# Substitutions in a minibinder against an MD-2-related lipid-recognition protein

The target was the MD-2-related lipid-recognition domain-containing protein from Calyptratae.

Target sequence: MLPSNFRILLIFTIVCAEFFGNEAKIIKFTKLECKDYDKSFIQFKQCQLKAVGRNRIALQLHGDLKKNIDEELTINAELFRKSHDFRPFMYNDTMEFCSFVRNPNRYMFWKILVQDMIQFTNINHTCPYENEIIIKDLILEENMFKTLPFPGNDYMVHVKAILQNEIKAELKVYVVLIE

Starting binder sequence: PTEEERREREKDALMAIATPKFQGLLGLQFILRYVKDLSEEQREKVKEEIEKTRQELIELFAQRDALN

This is the structural model for those sequences.
């Protein structure tokens, strides 16, 4: 049997940890930039952030594919953190898109980073992709990122779509983390 | 070198230590979430290492930010 003082201390510790540990970090999109450098590959029909509630910003993206994604597409993502200007911070990685959707376990870091976002996209099957790439109503929530030890700041994720060693399209996704 | 240049180099050195720890953290999170045949003992050990690594990264970021 645990002594009564230990039970009270344990309950108080749990309550305090939940109260202070669940004191919400606010994570929200602040800016979205889309560039379709090669309009024979993709044209962005929608590239928009919409406020849908207090500190709830939804990302809407519609890329009209003019060329099927069959193989050879690579995606680079680089994370930046603001100091005076945005500088590289902690993460820069590349994956082959069709290989990822075929077997996400080959790209463990990509899988763990995007797992909670995929449900808001049409990126839910193996290649080929035809007609469009869609992100709809993507809202960042604390539970998607609560295990990451990043300090409060402005961040930017620079995503590049690369085909035949040329950047065909890019996204710059700006996020603020408020502690 | 100027004092500002010394601070910038020290911040870069701290981030060079932090980068492989962050990659390790992502790997541990992958193991915890997707590896299905962990024993309870292995699962708890992975959780402990995740928390240890998180705290080390928090401290490194705090040290870096103190140089601003």
């Amino acid at each position: 049997m645990l002594p009564s003082n230990f039970r009270i201390l344990l309950i108080f510790t749990i309550v305090c940890a939940e109260f202070f540990g669940n004191e919400a970090k606010i994570i929200k999109f602040t800016k979205l930039e889309c560039k379709d450098y090669d309009k024979s590959f993709i044209q962005f029909k929608q590239c928009q952030l919409k406020a849908v509630g207090r500190n709830r910003i939804a990302l809407q993206l519609h890329g009209d594919l003019k060329k099927n994604i069959d193989e050879e597409l690579t995606i680079n993502a680089e994370l930046f953190r603001k100091s005076h200007d945005f500088r590289p911070f902690m993460y820069n990685d590349t994956m082959e898109f069709c290989s990822f959707v075929r077997n996400p376990n080959r790209y463990m870091f990509w899988k763990i980073l995007v797992q909670d976002m995929i449900q808001f996209t049409n990126i839910n099957h193996t290649c080929p992709y035809e007609n469009e790439i869609i992100i709809k109503d993507l809202i960042l929530e604390e539970n998607m990122f609560k295990t990451l030890p990043f300090p409060g700041n402005d961040y930017m994720v620079h995503v590049k779509a690369i085909l035949q060693n040329e950047i065909k399209a890019e996204l710059k996704v700006y996020v603020v983390l408020i502690e | 070198p100027t004092e500002e240049e010394r601070r910038e180099r020290e911040k870069d050195a701290l981030m060079a230590i932090a980068t492989p720890k962050f990659q390790g953290l992502l790997g541990l999170q992958f193991i915890l979430r997707y590896v299905k045949d962990l024993s309870e003992e292995q699962r708890e050990k992975v959780k402990e290492e995740i928390e240890k690594t998180r705290q080390e990264l928090i401290e490194l970021f705090a040290q870096r930010d103190a140089l601003n």

Every structure and every effect described here was computed, not measured.

## Trial 1

The first substitution was L to F at position 57, in the binder's second helix, where the leucine rested on target P149. Our model suggested that this greatly hindered recognition, so the starting design remained the baseline. F57 kept P149 and reached target M90, but the binder's E8, M15 and A18 lost target R87, F89 and M90, respectively. The larger ring may have wedged the first helix away.

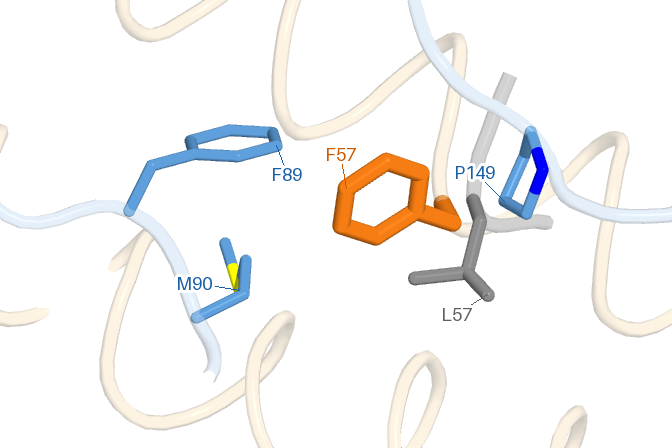
L to F at position 57 near target F89, M90 and P149, with the old side chain gray, the new one orange and target residues blue. Dashes in these pictures mark polar contacts in a single prediction; the discussion ignores those that don't recur across predictions.

## Trial 2

This trial combined L to G at position 26 with Y to F at position 34, both in the first helix. L26 had sat among target Y91, F109, I112 and L113, while Y34 touched target K111 and hydrogen-bonded to Q115. With the pair, the binder was predicted to bind far less tightly, and the baseline stood. No reliable pose emerged. Glycine would both vacate a hydrophobic patch and loosen the helix, making it the likelier cause.

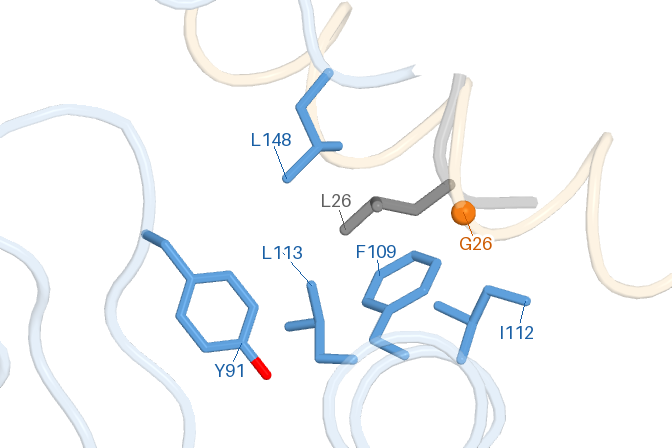
L to G at position 26, overlaid on the baseline pose, with target Y91, F109, I112 and L113.

## Trial 3

Next came F to E at position 30 and R to L at position 33. F30 had lain against target N105 and M108; R33 touched target I112, hydrogen-bonded to Q115 and paired with D116. Predicted affinity fell steeply, and neither substitution was kept. The binder could not be placed with confidence. Losing either the aromatic packing or the salt bridge could have loosened its hold on the target helix.

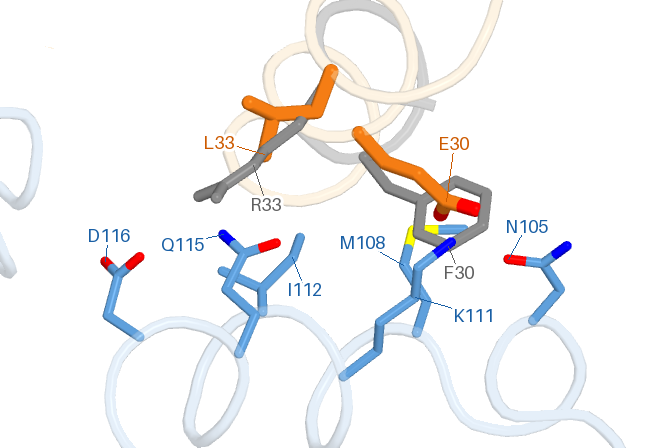
F to E at position 30 and R to L at position 33, with target N105, M108, I112, Q115 and D116.

## Trial 4

Y to R at position 34 was paired with D to P at position 65. The tyrosine had contacted target K111 and Q115, and the aspartate formed a salt bridge with target R81. Here modelled binding got much worse, leaving the baseline unchanged. There was no trustworthy pose to inspect. Arginine might be repelled by K111, while proline would remove the salt bridge and could distort the end of the second helix.

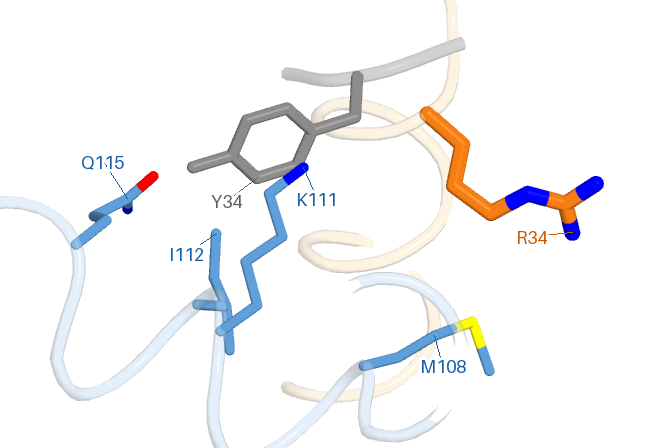
Y to R at position 34, overlaid on the baseline pose, with target K111, I112 and Q115.

## Trial 5

The substitutions were Q to M at position 23 and Q to M at position 29. Q23 had touched target F109, while Q29 touched target I112 and hydrogen-bonded to the side chain and backbone of T147. Our model suggested that the pair enhanced recognition, and this became the baseline.

M23 contacted target Y91 as well as F109, and M29 lay against target I112, T147 and L148. Elsewhere, binder F22 lost target L148 and binder F61 lost target F150. Flexible nonpolar side chains probably suited this greasy surface well enough to outweigh the lost hydrogen bonds, though neither methionine could be credited alone.

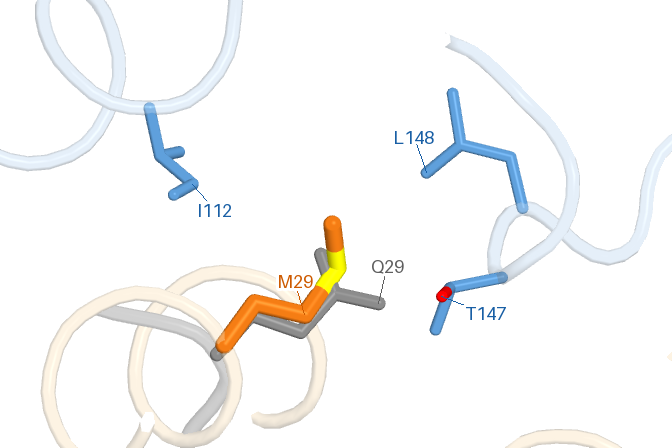
Q to M at position 29, with target I112, T147 and L148.

## Trial 6

L to S at position 25 came with Y to F at position 34. L25 had leaned on target P149, and Y34 on target K111 and Q115. With both, the binder appeared in the prediction to bind much less tightly, and the baseline held. The pose was too uncertain to read. A small polar serine would cover the proline ring poorly, but this trial could not separate that from the loss of the tyrosine hydroxyl.

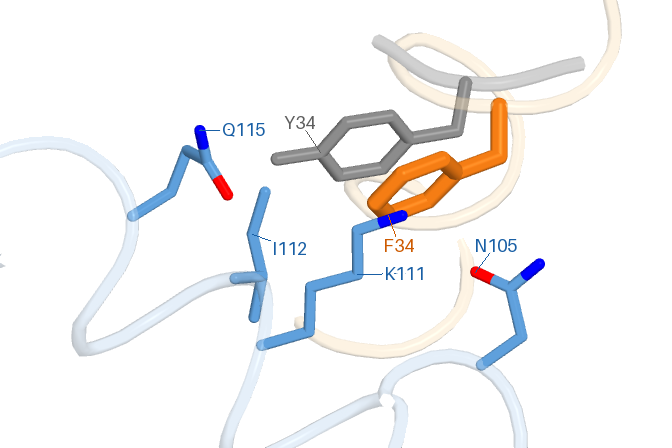
Y to F at position 34, overlaid on the baseline pose, with target K111, I112 and Q115.

## Trial 7

This trial made L to M at position 26 and Y to W at position 34. The leucine had contacted target Y91, F109, I112 and L113, and the tyrosine target K111 and Q115. Affinity was predicted to decrease, so both were dropped.

Neither M26 nor binder M23 now reached target Y91. W34 added I112 but made no hydrogen bond to Q115, and binder R54 lost its hydrogen bond to the backbone of target T147. Either new shape may have nudged the first helix out of its snug fit.

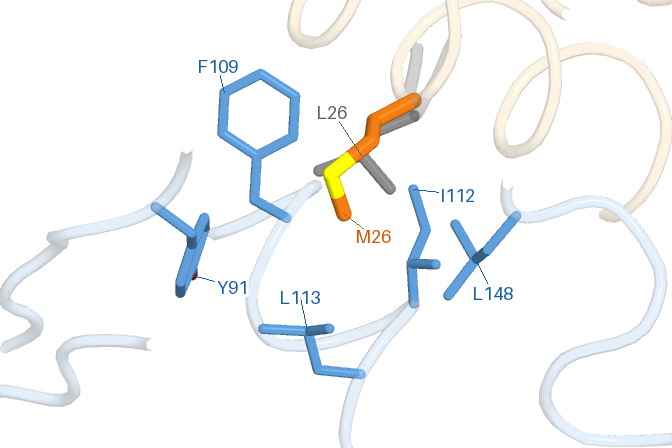
L to M at position 26, with target Y91, F109, I112 and L113.

## Trial 8

Y to Q at position 34 was combined with R to D at position 64. Y34 had lain along target K111 and Q115, and R64 sat near the like charge of target R81. When it came to this pair, computed binding got far worse, and the baseline stayed.

Q34 hydrogen-bonded to both K111 and Q115, and D64 formed a salt bridge with R81. However, binder L26 lost target I112 and L113. The new polar contacts apparently could not make up for poorer hydrophobic packing.

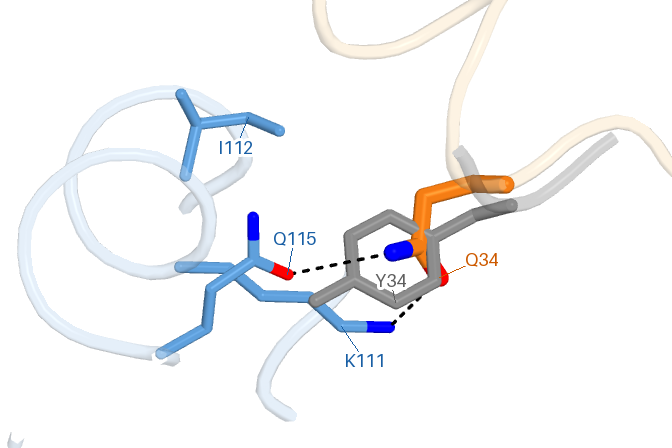
Y to Q at position 34, with target K111, I112 and Q115.

## Trial 9

Next were T to D at position 19 and Y to E at position 34. T19 had only grazed target M90, while Y34 contacted target K111 and Q115. Our model suggested that the pair strongly hindered recognition, and it was set aside.

D19 still hardly reached M90. E34 made a salt bridge with K111 but gave up Q115, and binder R54 lost its hydrogen bond to target T147. Losing the ring, or holding a charge beside nonpolar M90, may have cost more than the salt bridge returned.

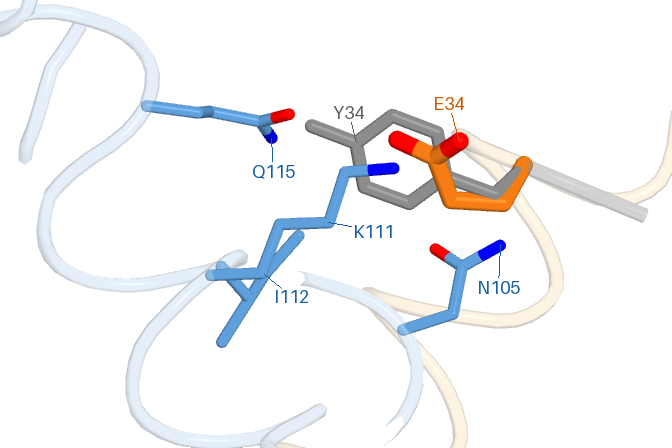
Y to E at position 34, with target N105, K111, I112 and Q115.

## Trial 10

M to L at position 23 was paired with L to F at position 57. M23 had spanned target Y91 and F109, and L57 touched target P149. With these substitutions, the binder was expected to bind far less tightly, so the baseline was retained. No dependable pose was found. F57 had already fared badly alone in trial 1 and might explain the result, leaving the effect of L23 unknown.

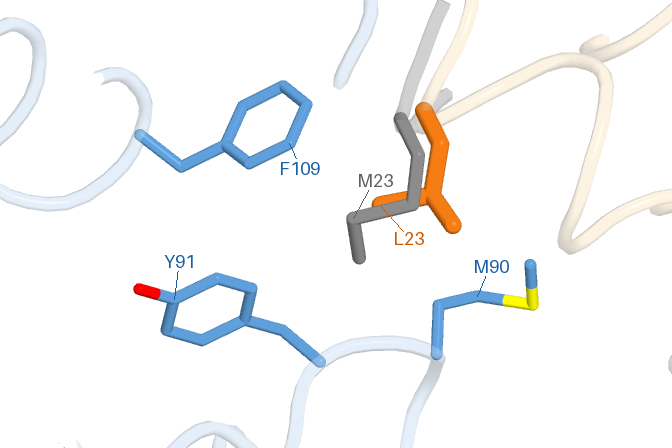
M to L at position 23, with target M90, Y91 and F109.

## Trial 11

The substitutions were A to L at position 18 and I to M at position 58, where the old residues touched target M90 and P149, respectively. Predicted affinity dropped sharply, and neither was carried forward.

Both new side chains kept those partners, but binder L26 lost target Y91, binder R54 lost its hydrogen bond to target T147, and binder K11 approached the like charge of target R87. Longer side chains against these target loops may have shifted the whole binder.

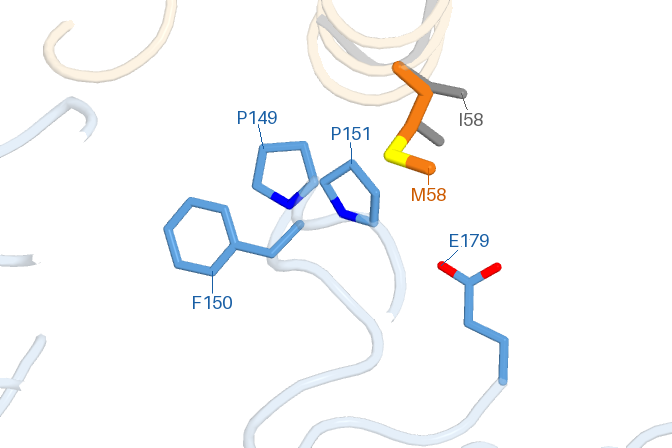
I to M at position 58, with target P149, F150 and P151.

## Trial 12

This trial made one substitution, F to I at position 61, where the ring had contacted target F89, M90, P149 and P151. Here predicted binding got better, and I61 joined the baseline. The isoleucine retained all of those partners except P149, while binder F22 gained target L148 and P149. A smaller hydrophobic side chain probably let this target loop settle closer to the first helix.

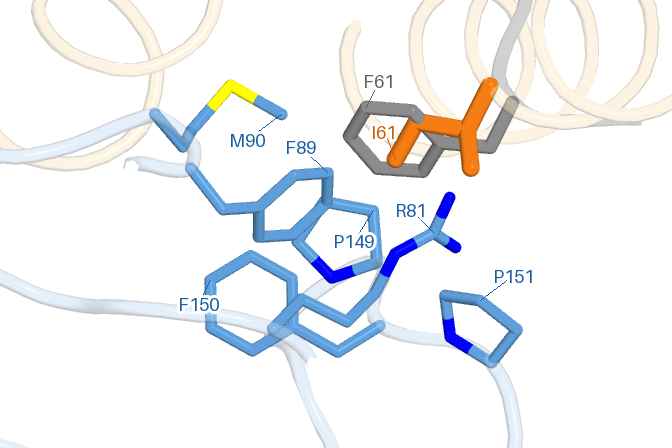
F to I at position 61, with target F89, M90, P149 and P151.

## Trial 13

M to L at position 15 came with Y to F at position 34. M15 had touched target F89, and Y34 lay against target K111 and hydrogen-bonded to Q115. Our model suggested that the pair improved recognition, and both entered the baseline.

L15 covered target M90 as well as F89. F34 gave up the hydrogen bond but contacted target K111, I112 and Q115. Broader nonpolar packing was a plausible reason, although this trial alone could not say at which position.

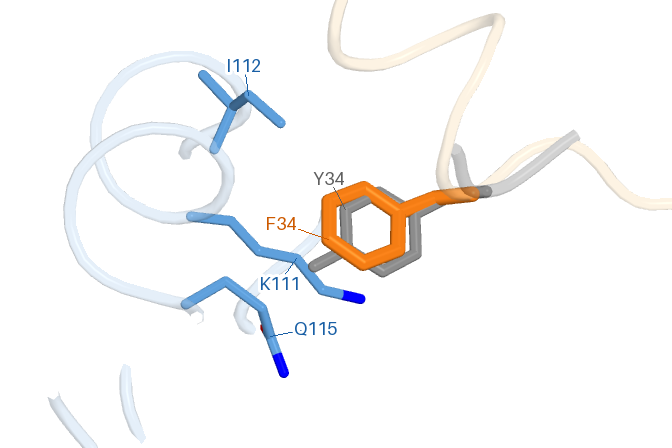
Y to F at position 34, with target K111, I112 and Q115.

## Trial 14

I to P at position 58 was combined with D to E at position 65. I58 had rested on target P149, and D65 paired with target R81. With the two, the modelled binder appeared to bind less tightly, and the baseline stood.

Both contacts survived, but binder F22 lost target L148 and P149. Proline lacks the backbone amide hydrogen that a helix needs and may have bent the second helix, though the longer glutamate could also have contributed.

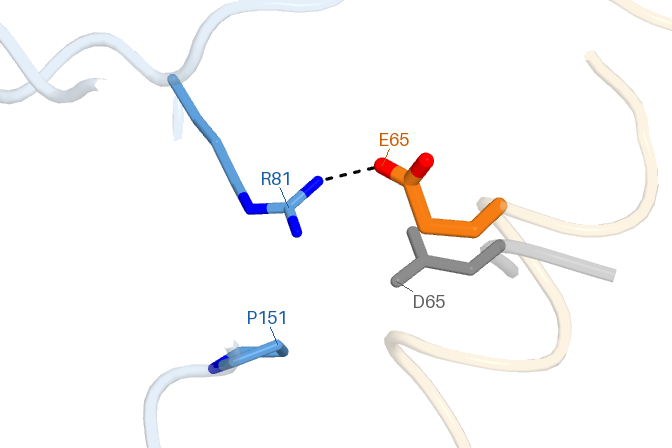
D to E at position 65, with target R81 and P151.

## Trial 15

The single substitution D to N at position 65 replaced the salt-bridge partner of target R81. Affinity was predicted to decrease greatly, so D65 stayed. The model could not settle on a convincing pose. Because asparagine is nearly the same size as aspartate but neutral, the negative charge was probably what mattered, perhaps especially with binder R64 also near R81.

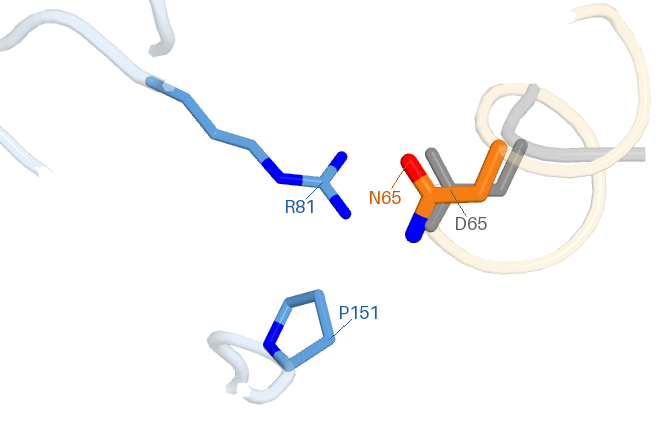
D to N at position 65, overlaid on the baseline pose, with target R81 and P151.

## Trial 16

F to Y at position 34 restored the hydroxyl to a ring that had touched target K111, I112 and Q115. For this substitution, computed binding stayed about where it was, and the baseline kept F34. Y34 contacted K111 and Q115 but not I112.

The two rings thus seemed nearly interchangeable, which pointed to L15 as the main source of the gain in trial 13. It also suggested that G26 and S25 lay behind the losses in trials 2 and 6.

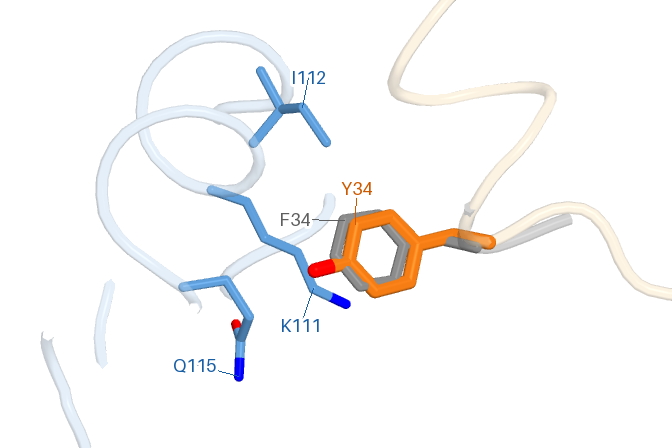
F to Y at position 34, with target K111, I112 and Q115.

## Trial 17

M to L at position 23 was paired with F to R at position 30. M23 had contacted target Y91 and F109, and F30 target N105, M108 and K111. Our model suggested that the pair severely hindered recognition, and the baseline was unchanged.

L23 only brushed its two partners, and R30 kept just M108. Binder A18, L26 and R33 also lost target M90, L113 and I112, respectively. Leucine's shorter reach, the missing ring or both probably loosened packing along the first helix.

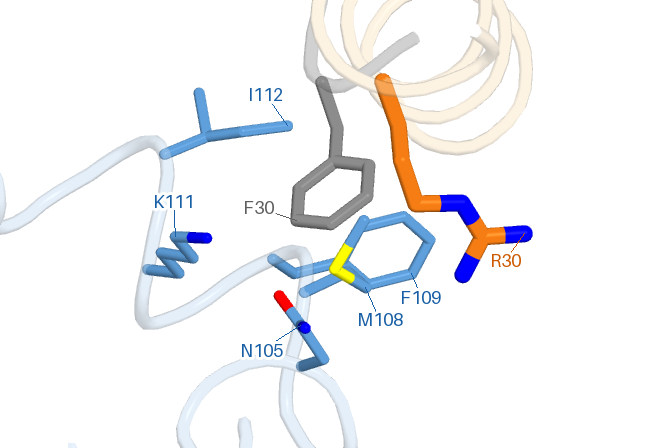
F to R at position 30, with target N105, M108, F109 and K111.

## What the predictions favored

The best design was the baseline from trial 13, which was predicted to bind far better than the start. It carried L15, M23, M29, F34 and I61.

Final binder sequence: PTEEERREREKDALLAIATPKFMGLLGLMFILRFVKDLSEEQREKVKEEIEKTRQELIELIAQRDALN

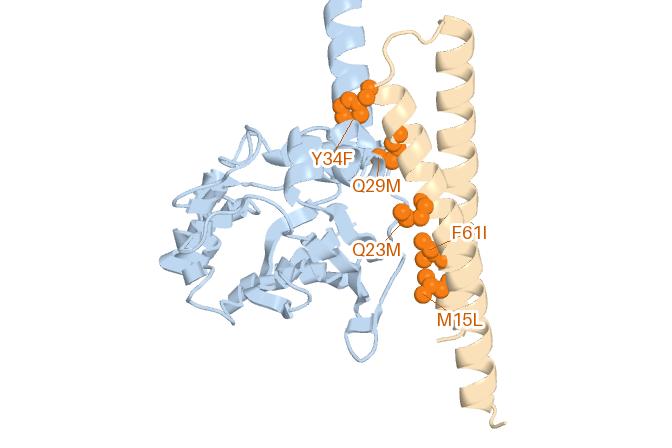
The final complex, with the target pale blue, the binder pale orange and side chains that differ from the start as orange spheres.

The predictions favored a continuous hydrophobic face on the binder's first helix. At its center, F22, M23, L26 and M29 covered target Y91, F109, I112, L113 and L148, with binder L25 on target P149. Toward one end, leucine at 15 and a small alanine at 18 met the target's F89 and M90 loop. Toward the other, the target helix was matched by phenylalanine at 30, phenylalanine or tyrosine at 34, and arginine at 33 opposite target D116.

On the second helix, the predictions preferred aliphatic side chains at 57, 58 and 61 beside target P149 and P151, and a negative charge at 65 facing target R81.

The clearest things to avoid were phenylalanine at 57 or 61 and loss of the charge at 65. Paired substitutions also argued, less directly, against glycine or proline in the helices, polar residues at 25, and charged ones at 30 or 34. New salt bridges did not rescue predicted binding when the surrounding packing suffered.